An arginine on a helix of ribosomal RNA large subunit methyltransferase H, from Betaproteobacteria, is met by an aspartate, a tyrosine and aliphatic side chains of the antibody Fv studied here. All structures and binding effects described are computed predictions, not measurements.

Target: MARLHVLAVSARLPDWAEAACADYARRMPRGYEVARIAIRNGKRLHAALPKGARLVALDERGKDFTTAQFSALLNIETAFVIGGPDGLDEGIKRQSALLLRVSSLTLPHALAQVVLMEQLYRAATLLTGHPYHRS

Starting Fv: VH: QVQLQESGPGLVKPSQTLSLTCSFSGFSLSDPLVGVGWIRQPSGKGLEWLAHIYHDDVKFYNPSLKSRLTISKDTSKNQVSLKITSVTAADTAVYFCARANIVIRAFDSWGQGTLVTVSS VL: DIQMTQSTSSLSASVGDRVTITCRASQSIRGSLNWYQQKPGKAVKLLIYWDIMLDSGVPSRFSGSGSGTDYTLTISSLQQEDFATYFCQQGYSDSWTFGQGTKLEIK

Predicted complex (target, then binder):
Amino acid sequence: MARLHVLAVSARLPDWAEAACADYARRMPRGYEVARIAIRNGKRLHAALPKGARLVALDERGKDFTTAQFSALLNIETAFVIGGPDGLDEGIKRQSALLLRVSSLTLPHALAQVVLMEQLYRAATLLTGHPYHRS
Amino acid sequence: QVQLQESGPGLVKPSQTLSLTCSFSGFSLSDPLVGVGWIRQPSGKGLEWLAHIYHDDVKFYNPSLKSRLTISKDTSKNQVSLKITSVTAADTAVYFCARANIVIRAFDSWGQGTLVTVSS
Amino acid sequence: DIQMTQSTSSLSASVGDRVTITCRASQSIRGSLNWYQQKPGKAVKLLIYWDIMLDSGVPSRFSGSGSGTDYTLTISSLQQEDFATYFCQQGYSDSWTFGQGTKLEIK
Repeated sequence: MARLHVLAVSARLPDWAEAACADYARRMPRGYEVARIAIRNGKRLHAALPKGARLVALDERGKDFTTAQFSALLNIETAFVIGGPDGLDEGIKRQSALLLRVSSLTLPHALAQVVLMEQLYRAATLLTGHPYHRS
Repeated sequence: QVQLQESGPGLVKPSQTLSLTCSFSGFSLSDPLVGVGWIRQPSGKGLEWLAHIYHDDVKFYNPSLKSRLTISKDTSKNQVSLKITSVTAADTAVYFCARANIVIRAFDSWGQGTLVTVSS
Repeated sequence: DIQMTQSTSSLSASVGDRVTITCRASQSIRGSLNWYQQKPGKAVKLLIYWDIMLDSGVPSRFSGSGSGTDYTLTISSLQQEDFATYFCQQGYSDSWTFGQGTKLEIK
């Protein structure tokens, strides 16, 4: 079963975004549990990266995926990394297995996290057959 | 519209240095998400990755050939160069340059290749 | 350095056949596996990146699968234009190494 990680730089979310992210994380199907890790300082991000996880960095110039393609990312332990206002370090991007774009539109940091959490939940329910993904 | 083109000497004598140039258009090495790599293919054989270079002059070399390889770039001219020292007949191959795409970690656009023969 | 092995150097098949080409890495590459097509006189073409994702314009009859060290490229219904040499390449390490290739020939 895959273990999923979401590492986000510039950690404090507005209450609405924190509530939404926590709700999706709590609702994740068994076997697709998400650990959310907030990083205050981009310099600390390298040390926080889980060893052995496949890295996927969120980037506005990343690849667009369909829900089905995105669900395929959950086949092994995966760490999704979201940069702060100054973006991600070039070394982390170069080290990442893939750069992912969550929207063709520019999203503020808090909303991008909520979108990622919703998409992780949707993908996991698709893989486990839960009715949520039907809409 | 991404295009890459290799140029080289065609024929090189053993023990000499082989110099290759990749000229490209449709992208720039000022872009941190791309680089340029060199791959070669001896006649009837497979592809062998040689080296690649990124916007910030970070370079990676095939470890088995590293002592003989030098990759360099000229961003303003849209060119990347490769030198291979002390060549032998084993270095006879078609040499390709290709865009290294960090977004997917693949060579997503290739030149046509240029044949280099090492012969006395 | 991660060695990539394509144990079959050539395959013979007929138009319409389902064809599978295999690639093995010397260590786990966690799905960071790309497939390329090479035809004589043509530039090398990226087909599949990150194991399963079709590059733009690649026909849906091509698919990739695998995990860990073992990966496959499948052509579900072979077409005449698919006769070519196919290479795998790992992008997991900084050394983007290739397999030796599998030539797909008309029977």

Numbering is sequential along each chain. Antibody residues are marked heavy or light; unmarked ones, like that arginine, Arg94, are the target's.

The first design makes light Arg30→Gln in CDR-L1, where the arginine hydrogen-bonds to the Gly52 backbone and touches Ile76. The variant is predicted to bind better and is kept. Glutamine preserves both contacts and also lies against Arg54, while heavy His55 gains a hydrogen bond to Glu90. Removing a positive charge beside Arg54 probably helps.

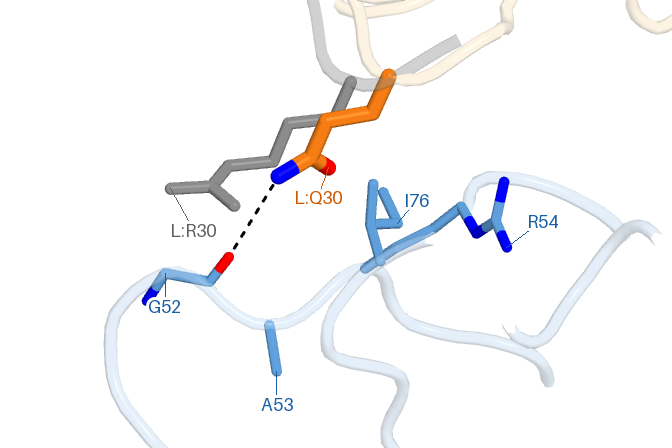
Light Arg30→Gln beside Gly52, Arg54 and Ile76, with the old side chain gray, the new one orange and target residues blue. These views use one predicted model apiece and draw its polar contacts as dashes; the discussion ignores those that don't recur across predictions.

Heavy Pro32→Ser + heavy Val103→Thr + light Met53→Phe changes residues touching, respectively, Glu90; Gly62, Lys63 and Leu99; and Phe65 and Gln69. Predicted affinity falls, and the set is dropped. Serine only grazes Glu90, and heavy His55 loses its hydrogen bond there. The other replacements keep their partners, so weaker contact with Glu90 may contribute.

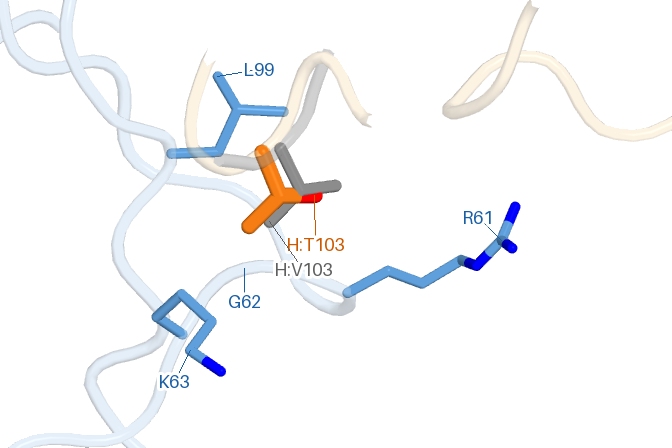
Heavy Val103→Thr beside Gly62, Lys63 and Leu99.

In heavy Val103→Thr + light Ile52→Leu + light Ser95→Ala, the same CDR-H3 valine changes alongside an isoleucine that brushes Ala72 and a serine with no steady partner. The modelled complex seems more loosely bound than the best design so far. Contacts at these positions are unchanged, but light Gln30 loses its bond to Gly52, for no evident reason.

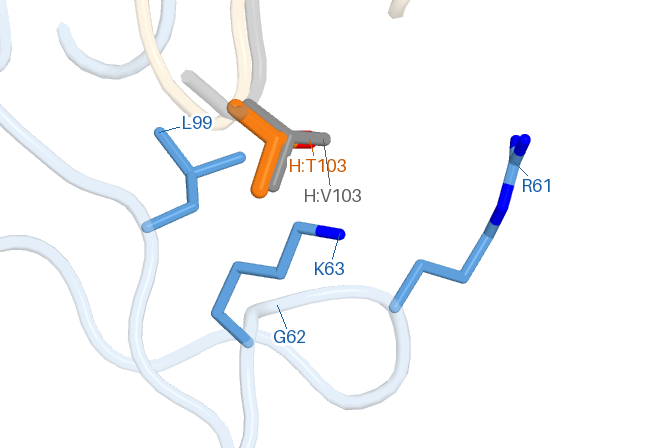
Heavy Val103→Thr with Arg61, Gly62, Lys63 and Leu99.

Heavy Pro32→Ser + light Gly31→Asn + light Met53→Phe revisits the residues facing Glu90 and Phe65, and replaces a CDR-L1 glycine that lacks steady contact. This variant is expected to bind better and is carried forward. Serine hydrogen-bonds to Glu90 in place of heavy His55, asparagine bonds to Asn75, and phenylalanine rests on Phe65 and Gln69. The contrast with the earlier serine and phenylalanine design could reflect either adding the asparagine or retaining heavy Val103.

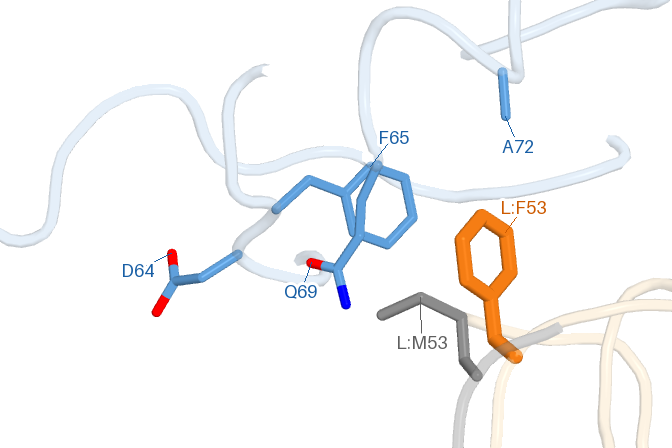
Light Met53→Phe beside Phe65, Gln69 and Ala72.

Heavy Asn101→Asp + heavy Val103→Thr + light Ile52→Leu alters an unengaged CDR-H3 asparagine, the valine against Gly62 and Leu99, and the isoleucine near Ala72. Predicted affinity stays about where it was, so nothing is adopted. Aspartate forms a salt bridge with Lys63 and threonine touches that lysine, but light Tyr49 leaves it. The cost of desolvating the charges may offset their attraction.

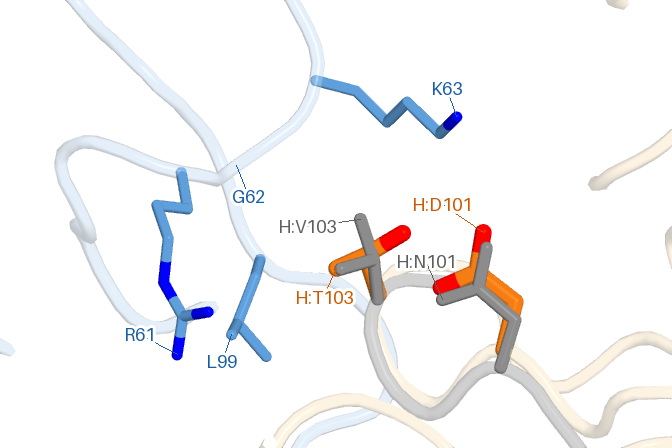
Heavy Asn101→Asp + heavy Val103→Thr near Lys63 and Leu99.

Heavy Val103→Thr + light Asp51→Ala + light Gly91→Thr changes that valine and two residues without steady target contact. The modelled complex seems more tightly bound, and this becomes the best design so far. Heavy Thr103 keeps valine's backbone hydrogen bond to Leu99 and reaches Lys63; light Thr91 skims Arg54. Light Tyr49 shifts from Lys63 to Leu98 and light Phe53 reaches Leu73, although the Asn75 bond disappears. Light Ala51 remains out of contact, so better hydrophobic packing nearby is a plausible cause, attributable to no single substitution.

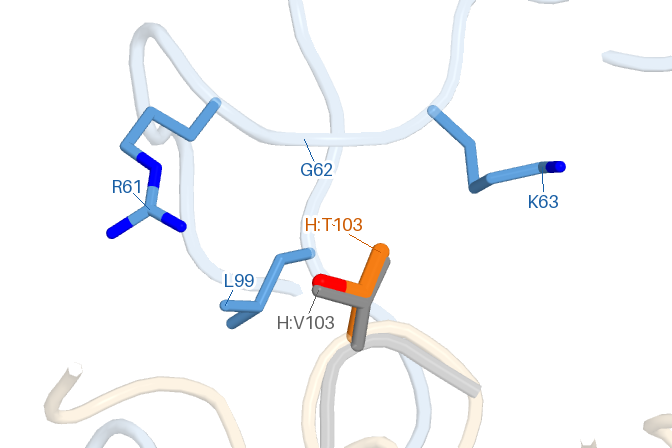
Heavy Val103→Thr near Arg61, Gly62, Lys63 and Leu99.

Heavy Gly35→Ala + light Gln30→Asn + light Ser32→Glu replaces an unengaged glycine, the glutamine against Arg54 and Ile76, and a serine hydrogen-bonded to Arg54. The variant is predicted to bind worse and is dropped. Alanine finds no partner, the shorter asparagine loses Arg54, and glutamate meets Ala97 without forming a salt bridge. Losing hold of Arg54 is a likely cost, and heavy Ile102 also leaves Arg94.

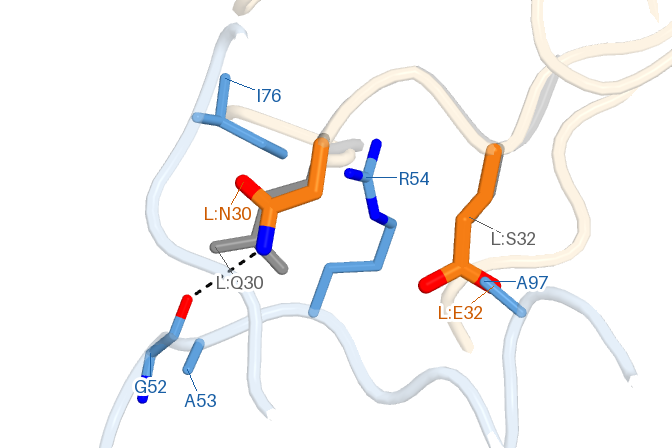
Light Gln30→Asn + light Ser32→Glu among Gly52, Arg54, Ile76 and Ala97.

Heavy Arg105→Tyr replaces a CDR-H3 arginine that hydrogen-bonds to the Arg94 backbone and touches Ala97, close to the like charge of Arg54. Predicted affinity falls sharply, and the Fv cannot be placed reliably. Arginine's reach and hydrogen-bond donors probably outweigh the nearby repulsion, and a rigid ring may fit poorly.

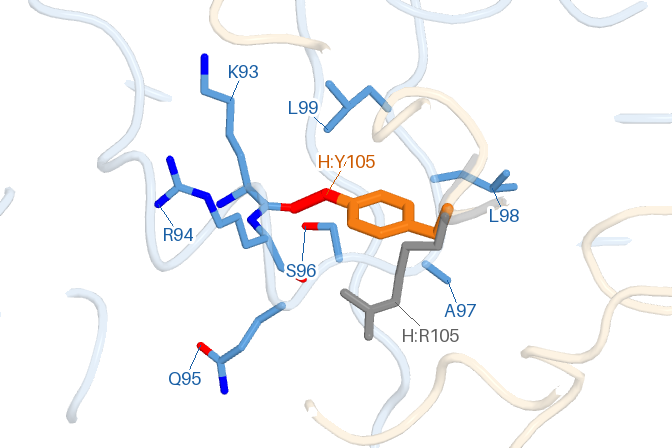
Heavy Arg105→Tyr beside Arg94 and Ala97.

Heavy Asp56→Gln + heavy Thr103→Phe + heavy Ile104→Tyr alters the CDR-H2 salt bridge to Arg94 and two CDR-H3 residues against Lys63. The modelled complex seems far more loosely bound, with no dependable geometry. Lost charge pairing and crowding by two rings are both possible causes.

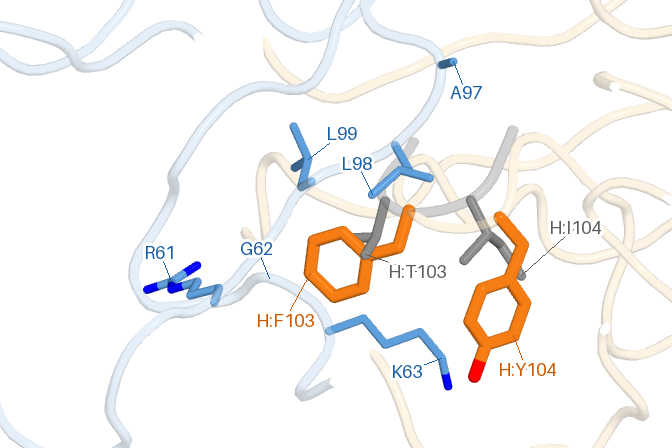
Heavy Thr103→Phe + heavy Ile104→Tyr near Lys63, Leu98 and Leu99.

Heavy Ser32→Thr + heavy Tyr54→Asn + light Ser32→Asp changes a serine now grazing Glu90 and Lys93, the ring against Arg94, and the serine bonded to Arg54. The variant is expected to bind much worse and is discarded. Its contacts are uncertain, but asparagine presumably cannot supply the broad face that tyrosine offers an arginine.

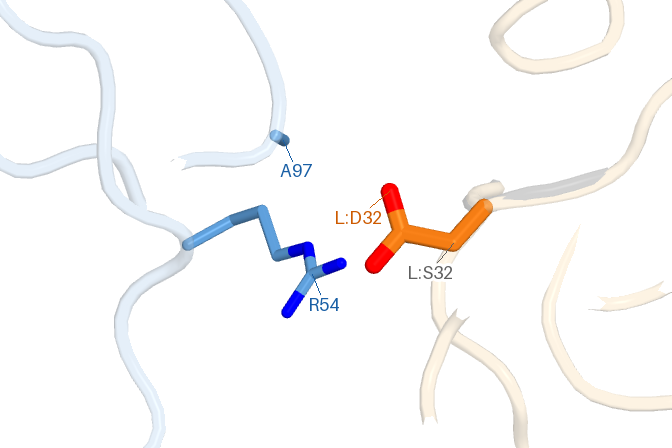
Light Ser32→Asp near Arg54 and Ala97, with the variant laid onto the earlier design's pose.

Heavy Tyr54→Leu + heavy Thr103→Asn + light Tyr49→Lys replaces residues lying against Arg94, Leu99 and Leu98, respectively. Computed affinity drops steeply, and no clear binding arrangement emerges. Two aromatic surfaces are gone, and a framework lysine may be a poor neighbor for hydrophobic Leu98.

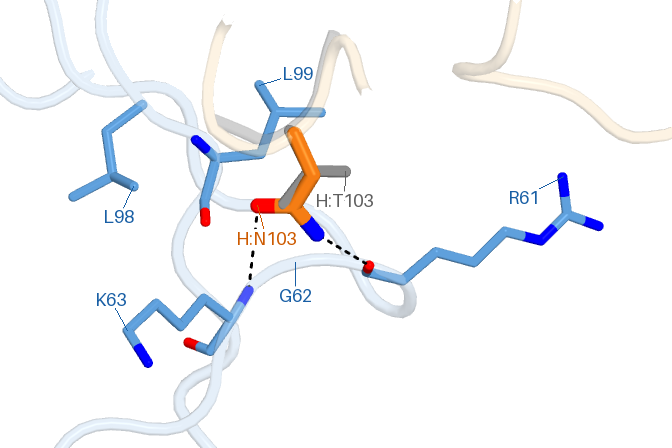
Heavy Thr103→Asn beside Gly62, Lys63 and Leu99.

Heavy Tyr54→Phe + heavy Asp56→Asn + light Tyr92→Glu alters two partners of Arg94 and a CDR-L3 ring resting on Arg54. The predicted complex seems much looser, its contacts unresolved. Although the heavy substitutions roughly preserve shape, they remove a hydroxyl and a charge; either loss, or that of the light ring, could matter.

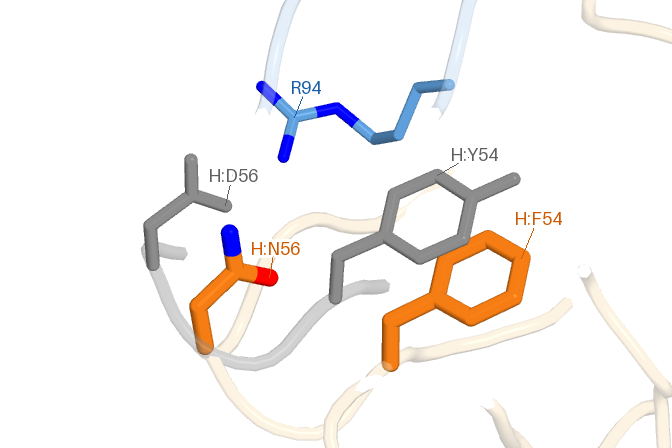
Heavy Tyr54→Phe + heavy Asp56→Asn beside Arg94.

Heavy Asp56→Lys + heavy Arg105→Tyr + light Phe53→Met changes the partners of the Arg94 side chain and backbone, plus the ring spanning Phe65, Gln69, Ala72 and Leu73. The variant is predicted to bind far worse and is dropped. Its placement is unreliable. The tyrosine substitution is damaging alone, and lysine probably adds repulsion from Arg94.

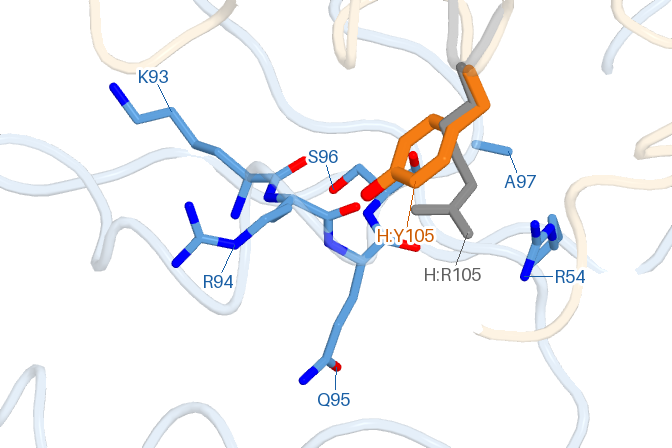
Heavy Arg105→Tyr near Arg54, Arg94 and Ala97, with the variant laid onto the earlier design's pose.

Heavy Leu33→Tyr replaces a CDR-H1 leucine lying against Arg61. Predicted affinity is essentially unchanged, and leucine stays. Tyrosine retains Arg61, hydrogen-bonds to Asp59 and touches Leu99, while light Gln30 loses Ile76. The added contacts may only repay the cost of burying polar groups.

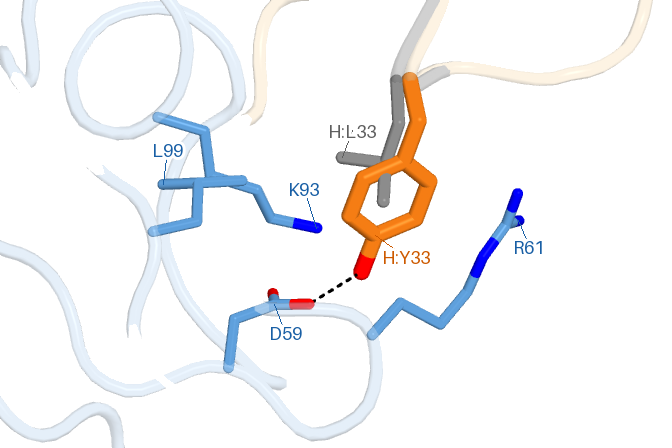
Heavy Leu33→Tyr beside Asp59, Arg61 and Leu99.

The best design overall carries heavy Pro32→Ser + heavy Val103→Thr + light Arg30→Gln + light Gly31→Asn + light Asp51→Ala + light Met53→Phe + light Gly91→Thr. It is predicted to bind far better than the start, through a confidently modelled interface.

Final Fv: VH: QVQLQESGPGLVKPSQTLSLTCSFSGFSLSDSLVGVGWIRQPSGKGLEWLAHIYHDDVKFYNPSLKSRLTISKDTSKNQVSLKITSVTAADTAVYFCARANITIRAFDSWGQGTLVTVSS VL: DIQMTQSTSSLSASVGDRVTITCRASQSIQNSLNWYQQKPGKAVKLLIYWAIFLDSGVPSRFSGSGSGTDYTLTISSLQQEDFATYFCQQTYSDSWTFGQGTKLEIK

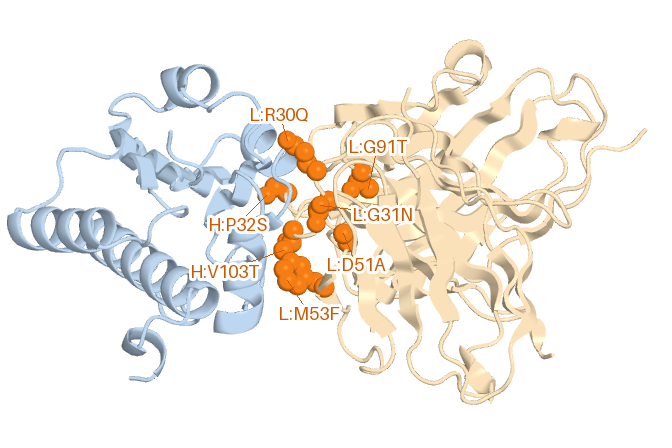
The final complex, with the target pale blue, the binder pale orange and side chains differing from the start as orange spheres.

The predictions favor surrounding Arg94 with an acid at heavy 56, a tyrosine at heavy 54 and a backbone-bonding arginine at heavy 105, although only the last is tested alone. Heavy 103 suits a small branched residue, valine or threonine, whose backbone pairs with Leu99. Heavy Asp31 meets Arg61, as does either leucine or tyrosine at heavy 33. Aromatic light Tyr49, light Trp50 and light Phe53 cover Phe65, Leu73 and Leu98, while Arg54 is best served by neutral partners: light Gln30, light Ser32 and light Tyr92.

The predictions disfavor arginine at light 30 and tyrosine at heavy 105. They also disfavor combinations that remove the Arg94 salt bridge, enlarge heavy 103 and heavy 104, or place acids at light 32 or light 92, however complementary to Arg54 those charges appear.